Editing a nanobody against a Thermotogae sterol-binding domain protein

The target was a sterol-binding domain protein from Thermotogae: MRKKRRCDMTIREALNKMKERFDPEKLAGFEGTFAFEIRDGDPESFAISVKDGSLTIKEEEEAEDANCKIITDLDTFEAIMDGRKSAVTAFMLGKLKVKGDMNYAIRMNSIFFE

The starting nanobody, numbered sequentially along its chain: EVQLQASGGGFVQPGGSLRLSCAASGYIGNIYMIGWFRQAPGKEREFVSAIYWENPGITYYADSVKGRFTISRDNSKNTVYLQMNSLRAEDTATYYCAPGYSDDDDDDDDEYAYWGQGTQVTVSS

The two are predicted to dock like this:
């Protein structure tokens, strides 16, 4: 028996990978707040704010003013952060949902995962 | 609800070309993307390409088809095309087009949208 299914990647490690992927010049002039709900994540809810060429992590309570919300599970989120699955594929298959302004999600994908 | 009809498949030799069509009808208000997937027998369905519905020119390709396939949209016909050039044997599959939705309703089940019948592409000498 076993239930030893646990994620090897924390949300903090995933966010550090996102920071490594962005080009500050691509972020110039872009501002936005992205709420995340990650089933089985730790934390399960958080937000990322992009402002003045920098990226910060915010508490869930500040996510209420987010431009869009990304909803997925931890396995999918980790696969995307690890480059094993594209965010577009996850979206088309219904494994990742976007609420709010889709243009922000498209821009985030372009900045961080292409 | 939207209905998508894929067509344009056929038999070609390696190096040949085909153009697939995906005609959309019904309600399209929630569609943010239309994409192509393919599935060969015994394999999982594989992403091929997608195009953003409302803004021109935002496209995505799987690495295996980049440079050979071109997705496009005809605004006047509610139709998305997949131009497939330099076809190879590994491109043999049934091709499906599928919508990408904005999910504003949280009570949806995890079940995939019905993608309709696909169109068969066979690349063989």

All structures and outcomes here were computed rather than measured, so real binding may differ.

The first candidate was Asp107Tyr/Asp108Leu, and it was predicted to be a tighter binder than the starting design. Both edits sat in an acidic stretch of CDR3. Asp107 had no steady contact, whereas Tyr107 made a backbone hydrogen bond to target Lys97. Asp108 had only grazed that lysine, but Leu108 packed against target Arg39, Ile71, Thr72, Asp73 and Lys95, and binder Asp104 and Asp109 gained backbone hydrogen bonds. Leucine plausibly suited the nonpolar parts of those side chains, though the edits were not tested separately. This became the baseline.

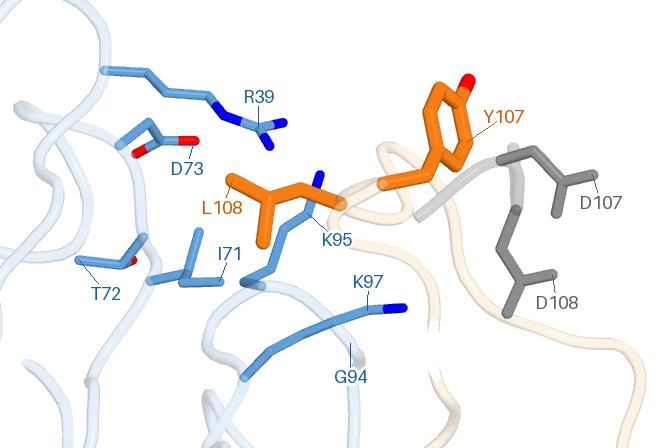
Asp107Tyr/Asp108Leu near target Arg39, Ile71, Lys95 and Lys97, with the old binder laid onto the new pose, old side chains gray, new ones orange and target residues blue. Each close-up shows one of several predicted models, with close polar atoms joined by dashes; the description keeps to bonds found in a majority of the models.

For Gly35Lys/Asp103Ser, the computed verdict was strongly detrimental. Gly35 in CDR1 had lain at the edge of target Met92, and Asp103 in CDR3 had formed a salt bridge with target Lys97. A long, charged lysine may not have fitted where glycine had been, and serine gave up the charge pairing, but the variant could not be placed reliably enough to check either idea.

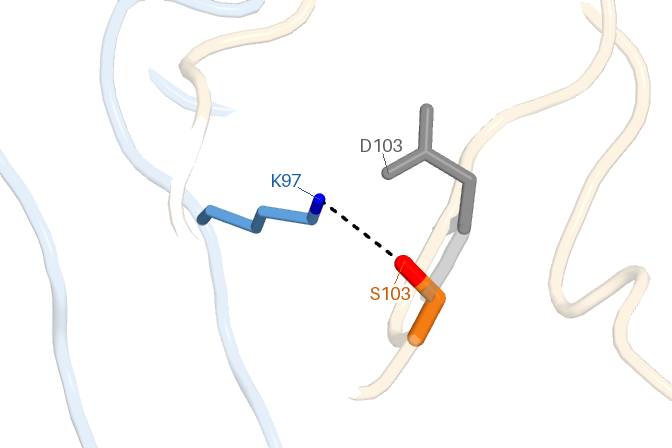
Asp103Ser with target Lys97.

Under Ile58Val/Gly100His, predicted affinity fell sharply. In CDR2, the shorter Val58 kept little of isoleucine's packing on target Ile106. In CDR3, His100 pressed against target Phe91 and Met92, which glycine had only brushed, while binder Met33 lost target Val88. The new contact did not rescue the design, perhaps because the polar ring crowded a hydrophobic surface.

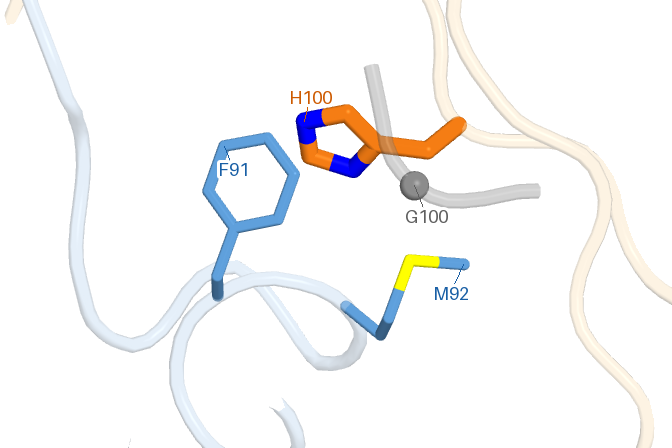
Gly100His with target Phe91 and Met92.

The Tyr32Phe/Tyr52His variant was expected to bind about as tightly as the baseline. Phe32 in CDR1 kept tyrosine's packing on target Phe91 and Met102 and added Ile106, while His52 in CDR2 kept target Ile106 but lost Met102. The salt bridge to target Lys97 passed from binder Asp103 to Asp104. These looked like even trades, and the baseline stood.

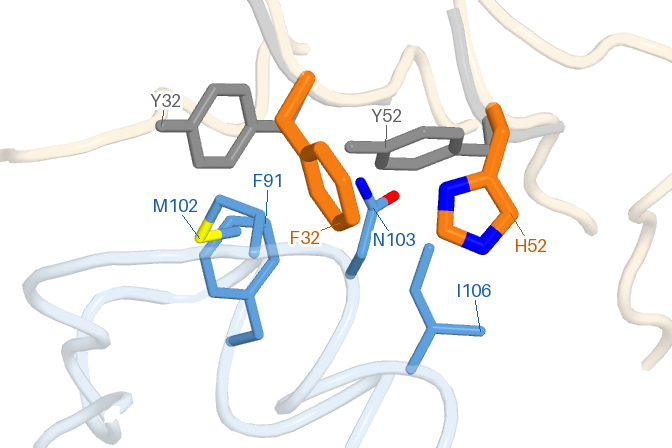
Tyr32Phe/Tyr52His with target Phe91, Met102, Asn103 and Ile106.

Next to the baseline, Ile34Thr/Leu108Met bound far worse in the prediction. Position 34 in CDR1 hardly reached target Met92 with either residue. Met108, however, left the patch that leucine had covered and lay against target Lys97, and the binder lost the Asp106 salt bridge to target Lys99 and the Asp109 backbone bond to target Gly94. Leucine's branched shape may have mattered, although a polar threonine at a normally buried position could also have hurt.

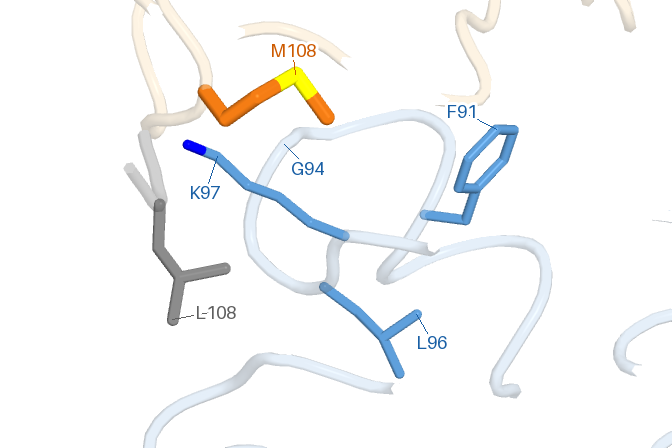
Leu108Met near target Phe91, Gly94, Leu96 and Lys97, with the old binder laid onto the new pose.

Met33His/Tyr107Gln gave a much looser predicted binder than the baseline. Met33 in CDR1 had nestled against target Val88, Phe91 and Met92, a greasy helical surface likely to suit flexible methionine better than polar histidine. Tyr107 had supplied the backbone hydrogen bond to target Lys97. No trustworthy binding arrangement emerged, so the cause stayed uncertain.

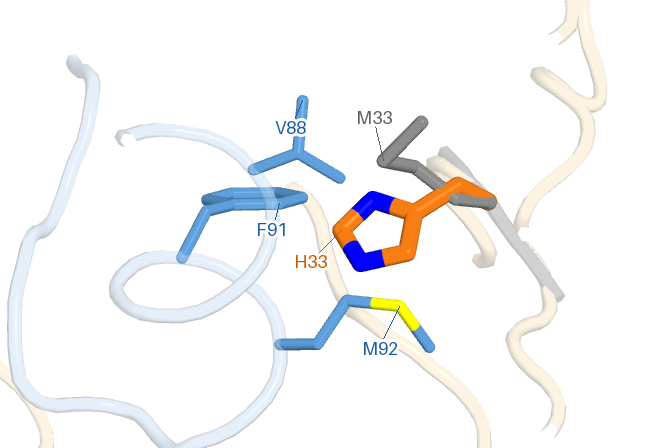
Met33His near target Val88, Phe91 and Met92, with the variant laid onto the earlier design's pose.

The computed verdict on Ser102Lys/Ala113Arg was beneficial. The contacts did not explain it well. Neither original CDR3 residue had touched the target steadily, nor did Lys102, and Arg113 came close to target Lys97, a like charge. Binder Asp103 gained packing on that lysine, while Met33 lost target Val88. The added positive charges may have steadied the very acidic loop. Both edits went into the new baseline.

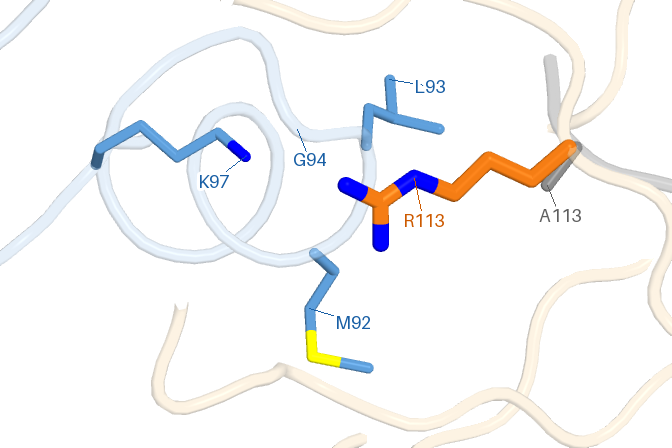
Ala113Arg with target Met92, Leu93, Gly94 and Lys97.

With Tyr52Val/Tyr101Arg, predicted affinity held steady. Val52 gave up tyrosine's hydrogen bond to target Asn103 but still packed on Ile106, suggesting that the bond was dispensable. Position 101 in CDR3 only skimmed target Phe91 with either side chain. Neither edit was kept.

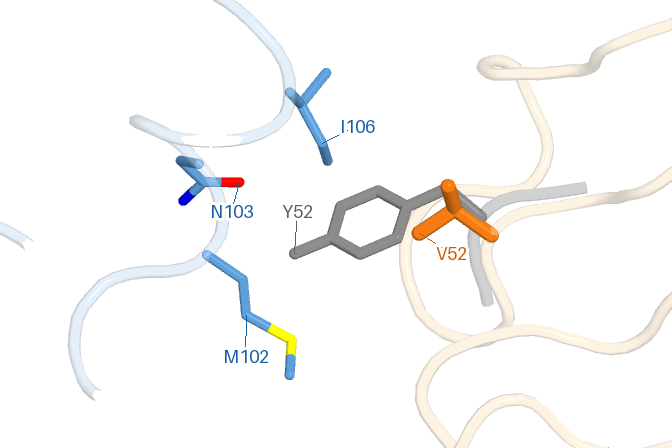
Tyr52Val with target Met102, Asn103 and Ile106.

Tyr52Gln/Ala98Ile/Asp109Ile was modelled as binding about as tightly as the baseline. Gln52 retained only faint contact with target Asn103 and Ile106, while Ile98 in CDR3 packed on target Met92, which alanine had scarcely reached. Ile109 lost aspartate's salt bridge to target Lys97 but kept the backbone bond to Gly94 and added one to Lys95. The main chain thus seemed to matter more than the charge there. The baseline was unchanged.

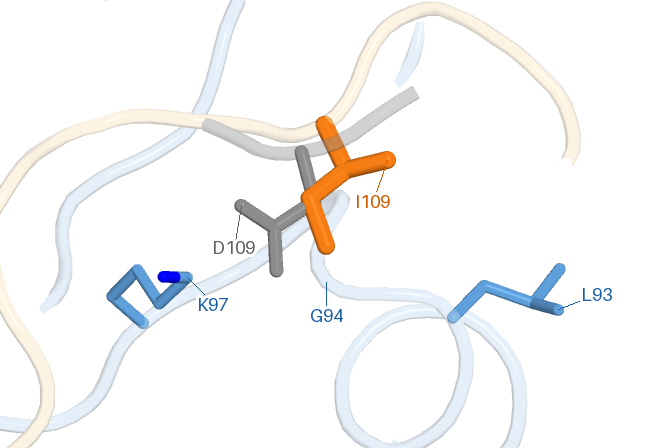
Asp109Ile with target Leu93, Gly94 and Lys97.

Compared with the baseline, Tyr32Trp/Pro99Gln/Leu108Tyr was predicted to bind far worse. Trp32 reached target Ile106 but lost Phe91 and tyrosine's hydrogen bond to the target Gly100 backbone. Tyr108 abandoned leucine's patch and only brushed target Gly94 and Lys97. Gln99 in CDR3 remained at the fringe of target Met92, though losing proline may have loosened the loop. Any of these could have contributed, but again a replacement for Leu108 failed to hold its site.

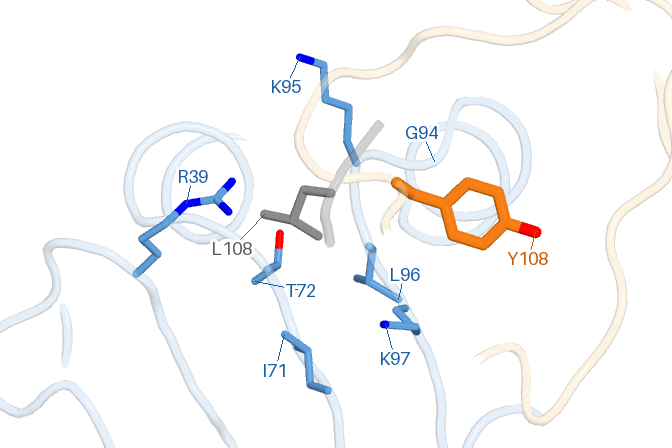
Leu108Tyr with target Arg39, Ile71, Thr72, Gly94, Lys95 and Lys97.

Ile28Thr/Tyr32Phe yielded a binder predicted to be about as tight as the baseline. Position 28 in CDR1 made no steady contact either way. Without the hydroxyl, Phe32 could not bond to the target Gly100 backbone, but it added Ile106 to its packing on Phe91 and Met102. That apparently even exchange was not adopted.

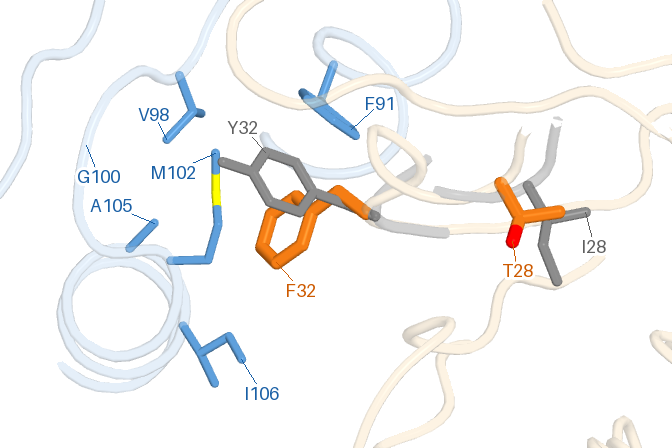
Ile28Thr/Tyr32Phe with target Phe91, Gly100, Met102 and Ile106.

For Asp109Arg/Glu111Ile, both in CDR3, the predicted effect was severely detrimental. Arg109 lost aspartate's hold on target Gly94 and Lys97, and Ile111 lost glutamate's light touch on target Lys95. The salt bridges from binder Asp103 and Asp105 to target Lys97 also vanished. Since isoleucine had been tolerated at 109, the likelier problem was adding a positive charge and removing further acidity opposite the target's lysines.

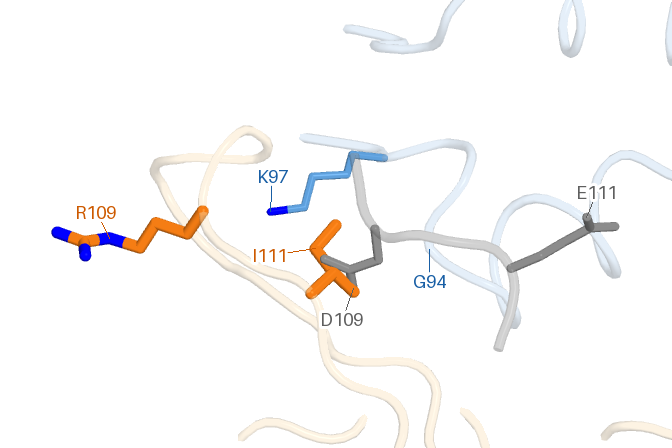
Asp109Arg/Glu111Ile near target Gly94 and Lys97, with the old binder laid onto the new pose.

Under Asp105Val/Asp109Glu, expected affinity went down. Val105 in CDR3 could not keep aspartate's salt bridge to target Lys97. Glu109 preserved the charge yet lost steady contact with the target, and binder Tyr107 lost its backbone bond to target Lys97. Either edit could have shifted the loop, but a negative charge at 109 was evidently not enough to hold it.

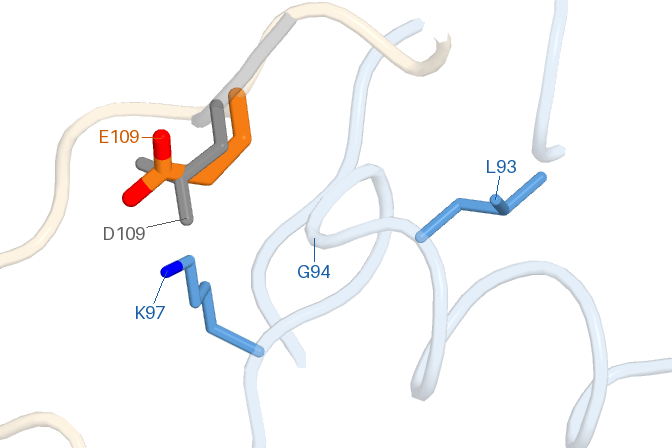
Asp109Glu with target Leu93, Gly94 and Lys97.

The Tyr52Thr/Ala98Leu variant bound about as tightly as the baseline in the prediction. Thr52 lost the hydrogen bond to target Asn103 and most of the contact with Ile106, which binder Tyr32 picked up, perhaps compensating. Leu98, like alanine, hardly met target Met92. These edits were left behind.

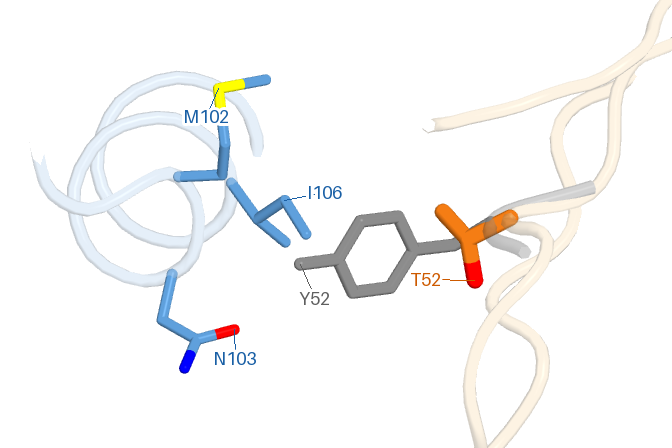
Tyr52Thr with target Met102, Asn103 and Ile106.

Next to the baseline, Ile28Thr/Tyr32Phe/Tyr52Val was predicted to bind better. Thr28 stayed clear of the target, Phe32 covered target Phe91, Met102 and Ile106, and Val52 lost target Asn103 and only grazed Ile106. In CDR3, Asp104 took over the salt bridge to target Lys97 from Asp103, while Asp103 and Asp109 gained hydrogen bonds to target Gly100 and Lys95 respectively. The CDR1 pair alone had been neutral, as had Tyr52Val alongside Tyr101Arg, so the gain seemed to need the combination. Possibly the smaller valine let the phenylalanine settle better. This became the baseline.

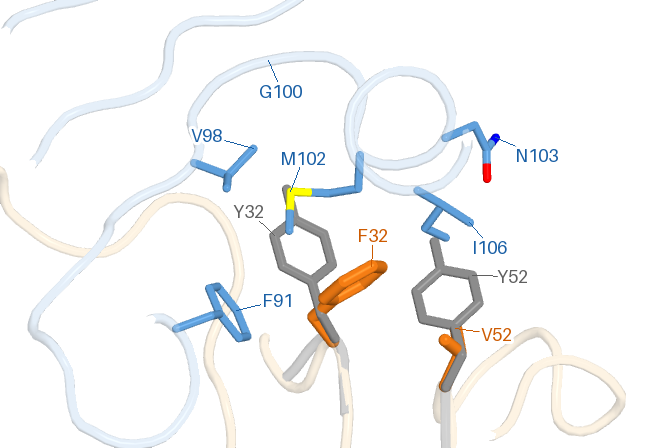
Tyr32Phe and Tyr52Val with target Phe91, Gly100, Met102, Asn103 and Ile106.

Gly57Arg/Tyr101Arg produced a binder computed to be about as tight as the baseline. Position 57 in CDR2 had no steady contact before or after, and position 101 again only skimmed target Phe91. Binder Arg113 gained a hydrogen bond to the target Met92 backbone while Asp109 lost its contacts with target Gly94 and Lys95, so those were not always essential. The edits were not kept.

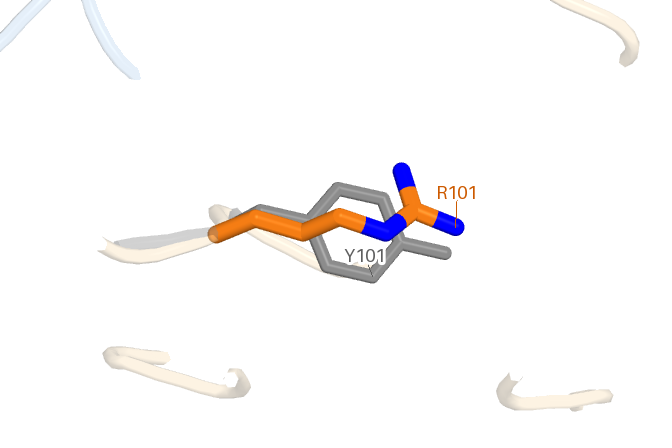
Tyr101Arg, with no target residue close enough to be drawn.

The best design overall carried Ile28Thr/Tyr32Phe/Tyr52Val/Ser102Lys/Asp107Tyr/Asp108Leu/Ala113Arg. It was predicted to bind far better than the start, with moderate confidence in the modelled interface.

Its sequence was: EVQLQASGGGFVQPGGSLRLSCAASGYTGNIFMIGWFRQAPGKEREFVSAIVWENPGITYYADSVKGRFTISRDNSKNTVYLQMNSLRAEDTATYYCAPGYKDDDDYLDDEYRYWGQGTQVTVSS

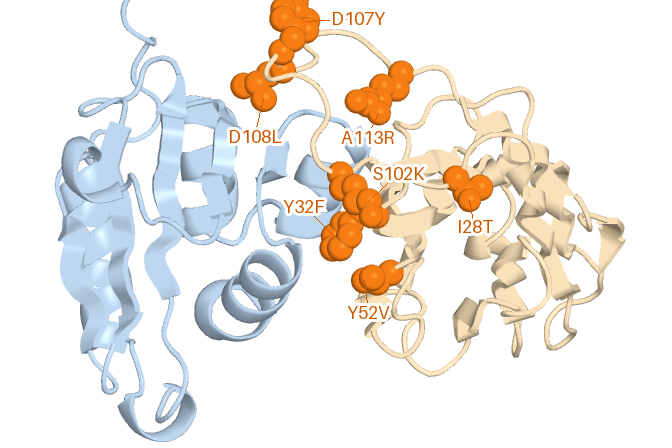
The final complex, with the target pale blue, the binder pale orange and side chains that differ from the start as orange spheres.

Overall, the predictions favored hydrophobic cover for the target's helices. Binder Met33 and framework residues Phe37, Phe47, Tyr60 and Trp115 shared the surface formed by target Val88, Thr89, Phe91, Met92 and Leu93. Binder Phe32 spanned target Phe91, Met102 and Ile106, with Ile58 also on Ile106. Binder position 52 was permissive, and valine there did best alongside Thr28 and Phe32.

Along the target's strands and loops, they favored leucine at binder position 108, against target Arg39, Ile71, Thr72, Asp73 and Lys95, within an otherwise largely acidic CDR3. Binder Asp104, Asp106 and Asp110 paired with target Lys97, Lys99 and Lys95 respectively, and the Asp109 backbone met target Gly94. Positive charge was accepted at binder positions 102 and 113.

The changes to avoid, judging only from combined edits, were replacing binder Leu108, putting bulky polar or charged residues at binder positions 33, 35 or 100, placing arginine or glutamate at 109, and stripping acidic residues that faced the target's lysines.